User: The target is the Enterococcus PTS sugar transporter subunit IIA: MWKEKKTYQEYLNKLVAPLIRGYYVDEEFEKRILKRESQQSTFVNKEFAFPHTTNQLSQHIVLSVGLITDQGLAETGGNGVIFLFAIPEEMTAEVENELFELYDILFELIKMGIDEFIELAPTQESFLKLIKSKGERLHE

The starting antibody Fv, numbered sequentially along each chain, is: VH: QVQLQESGPGLVKPSQTLSLTCSFSGFSLTRKYDRVGWIRQPSGKGLEWLAYITSNDEKYYNPSLKSRLTISKDTSKNQVSLKITSVTAADTAVYFCARYRYFRVLYWGQGTLVTVSS VL: DIQMTQSTSSLSASVGDRVTITCRASQRIDFNVAWYQQKPGKAVKLLIYYAFFLKSGVPSRFSGSGSGTDYTLTISSLQQEDFATYFCQQHYTDSPTFGQGTKLEIK

Structure prediction before any mutation:
Amino acid sequence: MWKEKKTYQEYLNKLVAPLIRGYYVDEEFEKRILKRESQQSTFVNKEFAFPHTTNQLSQHIVLSVGLITDQGLAETGGNGVIFLFAIPEEMTAEVENELFELYDILFELIKMGIDEFIELAPTQESFLKLIKSKGERLHE
Amino acid sequence: QVQLQESGPGLVKPSQTLSLTCSFSGFSLTRKYDRVGWIRQPSGKGLEWLAYITSNDEKYYNPSLKSRLTISKDTSKNQVSLKITSVTAADTAVYFCARYRYFRVLYWGQGTLVTVSS
Amino acid sequence: DIQMTQSTSSLSASVGDRVTITCRASQRIDFNVAWYQQKPGKAVKLLIYYAFFLKSGVPSRFSGSGSGTDYTLTISSLQQEDFATYFCQQHYTDSPTFGQGTKLEIK
């Protein structure tokens, strides 16, 4: 039995829609993030993507994570993880340092590979625990 | 506001020791992966990493220059210093103080020119 | 020790051109590349880190790409203020190394 596959763009749309409905990002955010990704793909090893753009509604970083399991990514026929970032248009140095730390954590975590990452972080709760544990080691 | 300010002698004679000091503000060297160090650029040439020092006093040197370099810090003054022994004309360069996060440079100083000349 | 090679030492272009600057690492560095802009009389400025993230305040006409050992910096529509020297740097190891630089000149 074959599972239904979606394109990367379809997964991006699924990640952005609740952010707009919940007022985490402005209404034009979807257009900007699709334009940014079309200009230069943010995929790492065809498995992890880091789509990002500016956000006009929040002074904080918004991160939404999408897990693509059961080989549901149409472009590769495999699994994937999308780390979608909404970045404040104007950042203080403190917020920008938080962004640096978050990228450092995520680039370390993806070294384990897609299958192990999905096994360790299958839910938002497990992902946040993994981020916190890794962040404490980097922050020391 | 992060700022790094280099200070040095401007002119040094061959065979002498070159001493540089970086005074920084807007941050303290306290986090594990923050580092302050030195990069130089001879006139019309590329960038050469020299050394950096971590908050817990771990010191890292460019292997090709290691025998001539000494880096140190004074955390109470927010200062990092570099010494280069036995200088020659090849050490003439603009010397930059730099703040790292991990191994990438977030902030550069304006640089200070040091000329080695008889 | 990881060598970074910018095979082009200078490049001529006109305002409005799309410009691509390349950088090759002597081994895989898995997106651990930074790009810097240097202008005479000014502090060196970080443009891009982790191959494709822009530092805050950097214009969106700058972008980065690449994988494995091969990386590029692209300026989509060159402006007068973009004439400078550009350096790549690997941030994969604790011994940072820089490319030789590519000077971007007015044609």

Advisor: All structures and binding changes here are computed predictions, and none is confirmed by measurement.

User: True or false: with VH R104N and VL Y49M, predicted binding falls below that of the start, our reference.

Advisor: True, far below. In the reference, VH R104 forms a salt bridge with target D104, and VL Y49 lies against target F100 and Y103. The variant has no reliable modelled pose, and neither edit can be blamed separately.

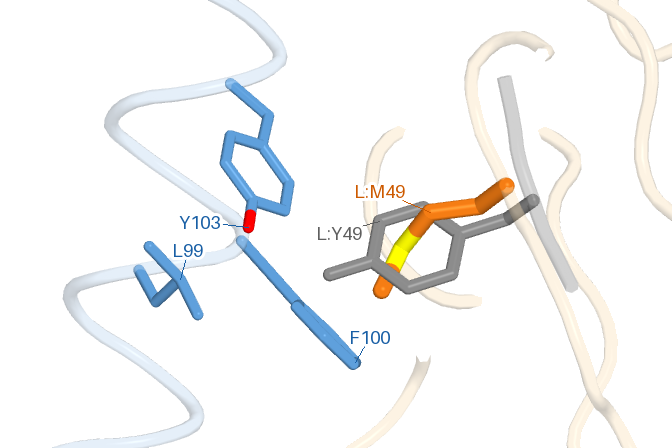
VL Y49M beside target L99, F100 and Y103, with the old side chain gray, the new one orange and target residues blue. These views use one predicted model apiece and draw its polar contacts as dashes; only those that persist from model to model count as bonds in the text.

User: With VL K55F, would the modelled complex be more or less stable?

Advisor: Much less stable. VL K55 touches target E96 and F100 and pairs its charge with E96. The variant cannot be placed confidently, but phenylalanine cannot make that salt bridge, which probably matters.

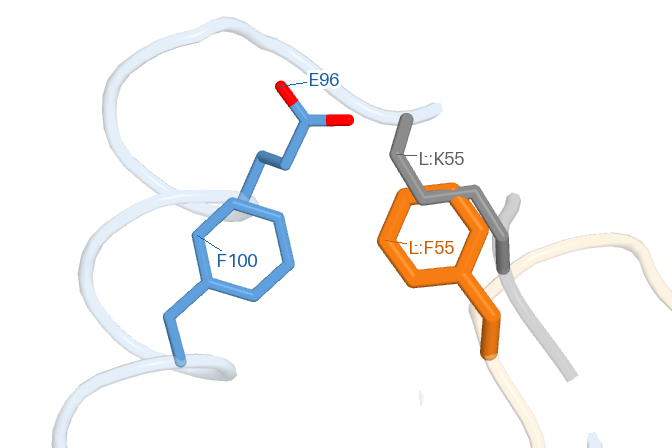
VL K55F beside target E96 and F100.

User: Tag the prediction for VH Y102V: better, worse or tie.

Advisor: Worse. The tyrosine rests against target D104 and L138. Valine may be too short to substitute, though there is no dependable pose to show it.

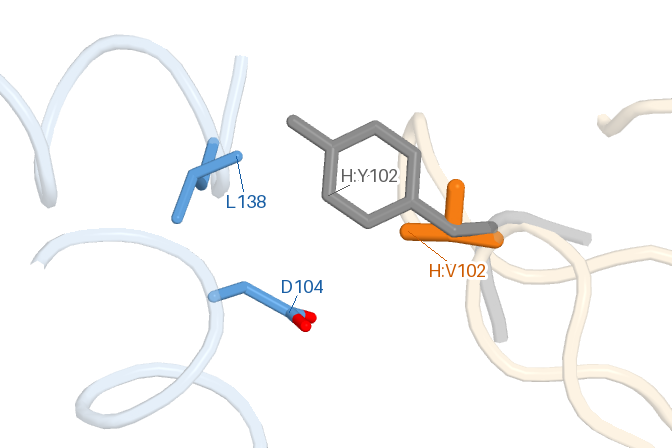
VH Y102V beside target D104 and L138.

User: Does VL Y50R strengthen the predicted hold on the target?

Advisor: No, predicted binding is far weaker. VL Y50 contacts target Y103, D104 and F107 and hydrogen-bonds to D104. Arginine's placement is uncertain; its charge might suit D104, but it presumably cannot replace a ring among aromatic neighbours.

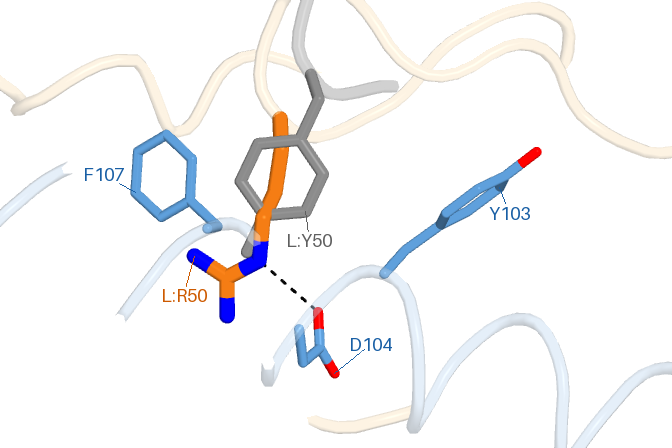
VL Y50R beside target Y103, D104 and F107.

User: True or false: VH R31K with VH Y102P is expected to bind less well than the reference.

Advisor: True, by a wide margin. At stake are VH R31's salt bridge to target E101 and VH Y102's packing against target D104 and L138. Proline could distort CDR-H3, but no trustworthy pose emerges, and this step does not separate the edits.

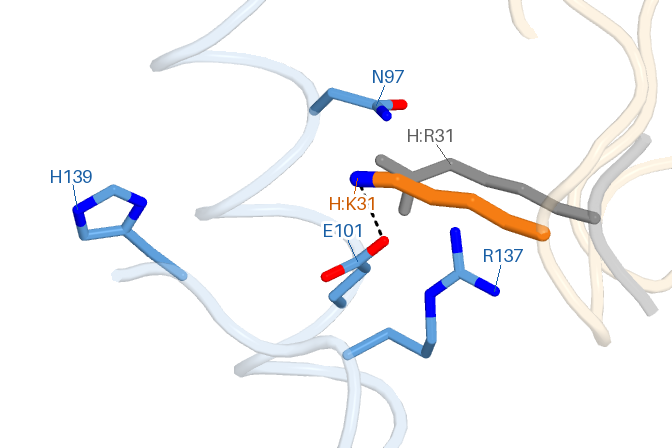
VH R31K beside target N97, E101, R137 and H139.

User: Would VH R31K with VH R101I make the complex more or less stable?

Advisor: Much less stable, by prediction. These arginines form salt bridges with target E101 and D104, respectively. Lysine keeps its charge while isoleucine has none, so VH R101I is the likelier cause, although the new contacts are unresolved.

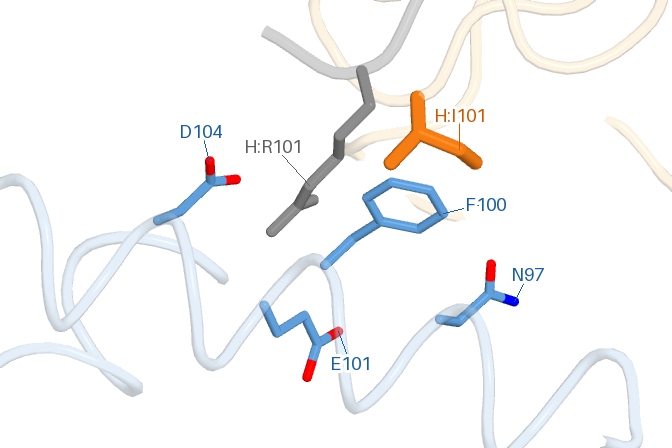
VH R101I beside target N97, F100, E101 and D104.

User: Better, worse or tie for VH Y33V with VL F52L?

Advisor: Better in the predictions, so this becomes the reference. VH 33 loses its contact with target L138. VL L52 keeps target T42 and F50 and its backbone hydrogen bond to target R36, gives up V44, and adds a backbone bond to target H52. Elsewhere, VH R101 gains packing against target F100. Smaller side chains may let the binder settle differently, but neither edit earns the credit alone.

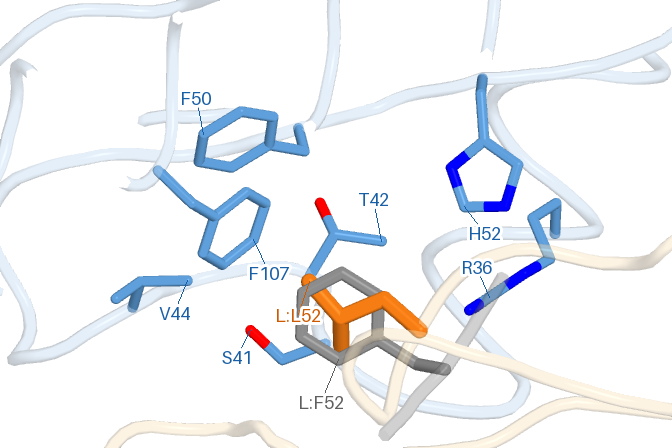
VL F52L beside target R36, T42, V44, F50 and H52.

User: Does VH L106I with VL Y50D tighten binding?

Advisor: No, computed binding weakens. VH 106 touches target F100 either way. VL D50 keeps target F107 but loses Y103 and the hydrogen bond to D104, instead putting a negative charge beside that acid. Repulsion is a plausible cause, though VL L52 also loses contacts and the VH edit may contribute.

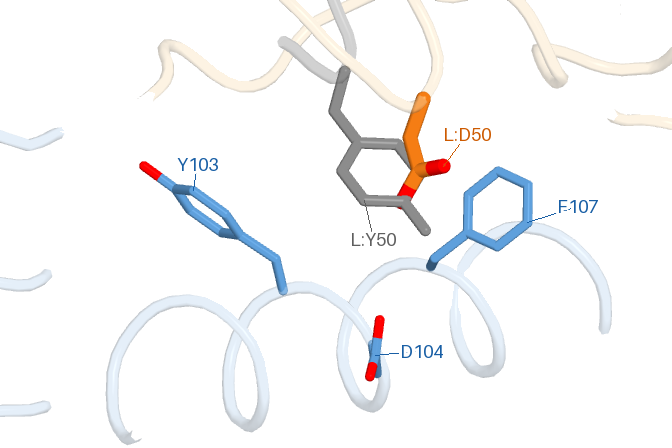
VL Y50D beside target Y103, D104 and F107.

User: True or false: VL F31G lowers predicted binding.

Advisor: False; it is predicted to bind far better and becomes the reference. The phenylalanine lies against target V44 and F107, whereas glycine only grazes F107. VL L52 and VL S67 now pack against target V44, suggesting that the ring was keeping other residues from seating well.

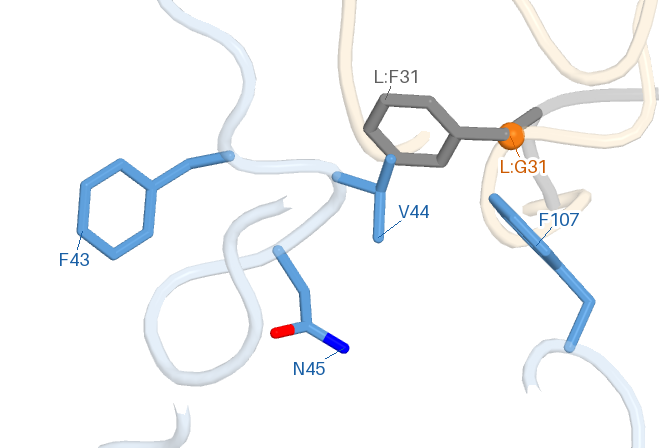
VL F31G beside target F43, V44, N45 and F107.

User: Would the complex be more or less stable with VL Y50L?

Advisor: Far less stable in the model. Leucine still meets target Y103 and F107 but loses both the packing and the hydrogen bond with D104. Hydrophobic contact alone seems insufficient here.

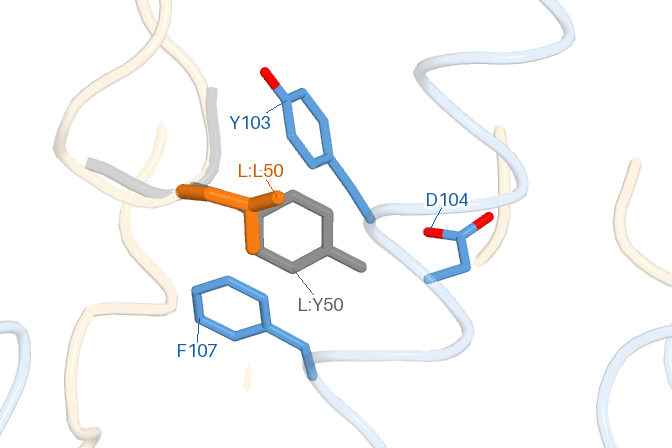
VL Y50L beside target Y103, D104 and F107.

User: Tag VL G31W with VL Y49N: better, worse or tie.

Advisor: Worse, with a large predicted loss. Tryptophan reaches target V44, N45 and F107, while VL L52 loses V44. VL N49 keeps target F100 but not Y103. Renewed crowding and lost aromatic packing could both contribute.

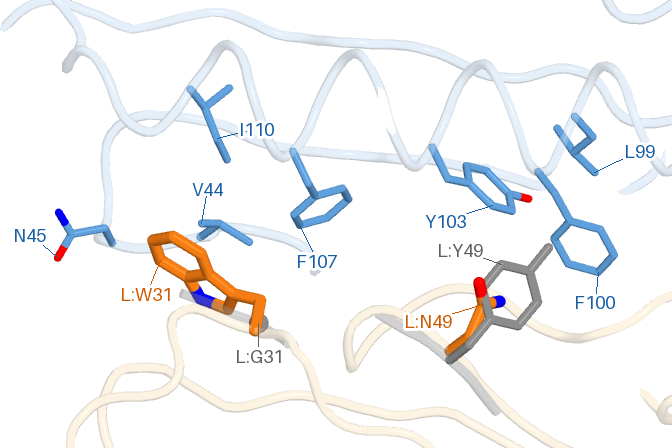
VL G31W and VL Y49N beside target V44, N45, F100, Y103 and F107.

User: Does VL F53Y with VL K55H strengthen the binder's grip?

Advisor: No, the predicted grip is much weaker. VL Y53 retains target H52, Y103 and F107 but loses target F50. VL H55 makes only a hydrogen bond to target E96, replacing lysine's salt bridge and packing. The binder also shifts, perhaps to fit the added hydroxyl or the shorter histidine.

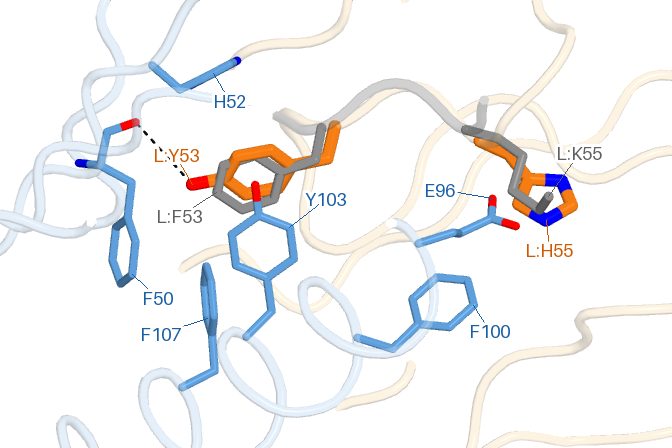
VL F53Y and VL K55H beside target F50, H52, E96, F100, Y103 and F107.

User: True or false: VL L52R with VL S56Q falls short of the reference in predicted binding.

Advisor: True, far short. VL R52 hydrogen-bonds to the backbone of target S41 and F43 but abandons target V44 and F50. VL Q56 gains target M91 and keeps only its backbone bond to E96. The new polar contacts apparently do not repay the lost ones, though the edits are not tested apart.

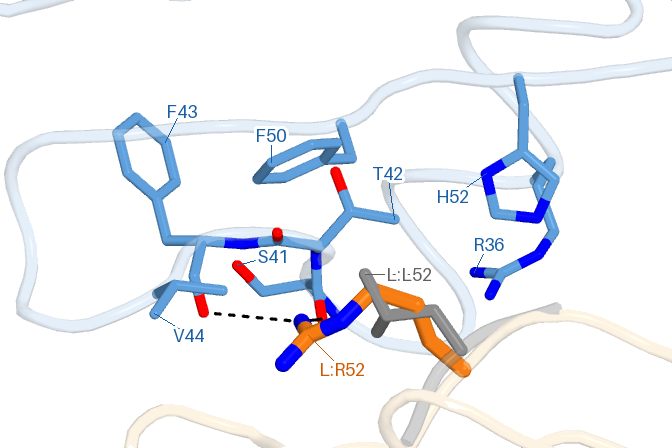
VL L52R beside target S41, T42, F43, V44 and F50.

User: With VH Y102L and VL S56L, is the complex more or less stable?

Advisor: More stable, as computed, and both edits join the reference. VH L102 keeps target D104 but lets go of L138. VL L56 trades serine's side-chain hydrogen bond for packing against target M91, A93 and E96, keeping the backbone bond to E96. VL D30 and VL G68 also gain hydrogen bonds to target N45 and V44, respectively. The added nonpolar contact may help, but neither edit is isolated.

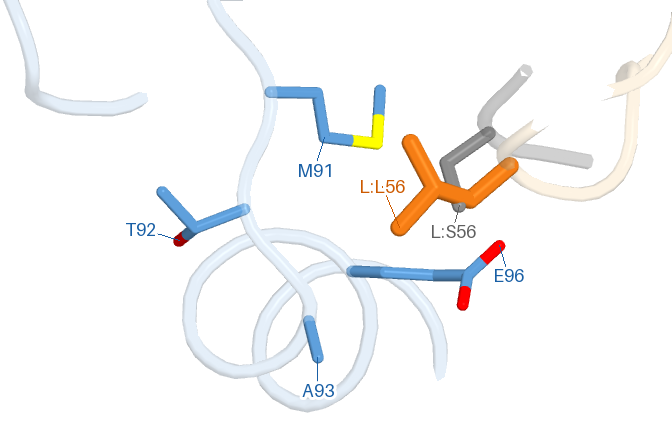
VL S56L beside target M91, T92, A93 and E96.

User: Is VL Y50F with VL L52I better, worse or a tie?

Advisor: Worse, the prediction says. VL F50 stays against target Y103 and F107 but, lacking the hydroxyl, loses D104. VL I52 exchanges target V44 for target H52. The missing hydrogen bond fits the other VL 50 results, though isoleucine may share the blame.

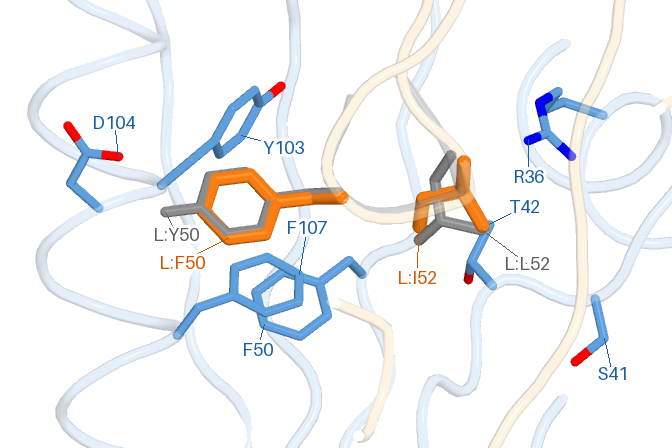
VL L52I and VL Y50F beside target T42, F50, Y103, D104 and F107.

User: Does VH R31K with VH F103N strengthen binding?

Advisor: No, predicted binding stays roughly level, and the reference stands. Here VH R31 only brushes target E101, and lysine makes no lasting contact. Neither residue at VH 103 engages the target steadily, so there is probably little to lose.

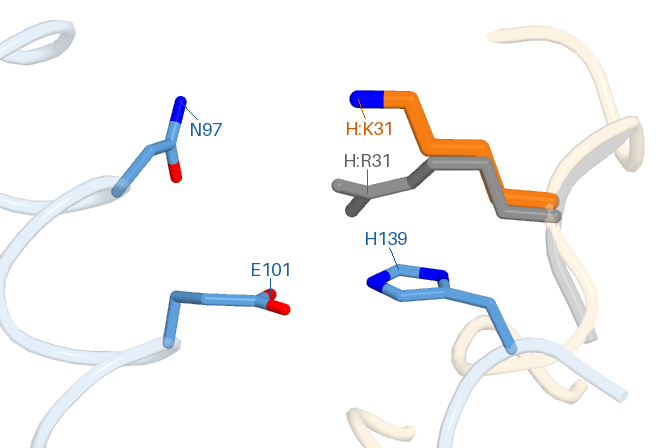
VH R31K beside target N97, E101 and H139.

User: Which design ranks highest overall?

Advisor: The one carrying VH Y33V and Y102L with VL F31G, F52L and S56L. It has a confidently modelled interface and is predicted to bind far better than the start: VH: QVQLQESGPGLVKPSQTLSLTCSFSGFSLTRKVDRVGWIRQPSGKGLEWLAYITSNDEKYYNPSLKSRLTISKDTSKNQVSLKITSVTAADTAVYFCARYRLFRVLYWGQGTLVTVSS VL: DIQMTQSTSSLSASVGDRVTITCRASQRIDGNVAWYQQKPGKAVKLLIYYALFLKLGVPSRFSGSGSGTDYTLTISSLQQEDFATYFCQQHYTDSPTFGQGTKLEIK

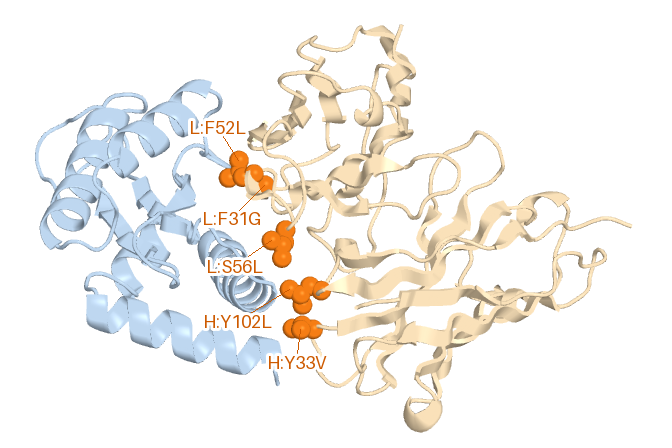
The whole final complex, with the target pale blue, the binder pale orange and side chains that differ from the start as orange spheres.

User: What does this target want from a binder?

Advisor: The predictions favor positive charges facing its acids: VH R101 and R104 at target D104, and VL K55 at target E96. They favor aromatic VL Y49, Y50 and F53 across target F100, Y103 and F107, with VL Y50 also hydrogen-bonding to D104.

Around that core, they favor glycine at VL 31 and, on evidence from paired edits, leucines at VL 52 against target T42, V44 and F50 and at VL 56 against target M91 and A93. VH V33 and L102 accompany those gains, touching target H139 and D104, respectively, in the final model.

They disfavor removing the core charges, replacing VL Y50, or putting valine at VH 102. Bulk at VL 31 also fares poorly, as do variants carrying arginine at VL 52 or proline at VH 102.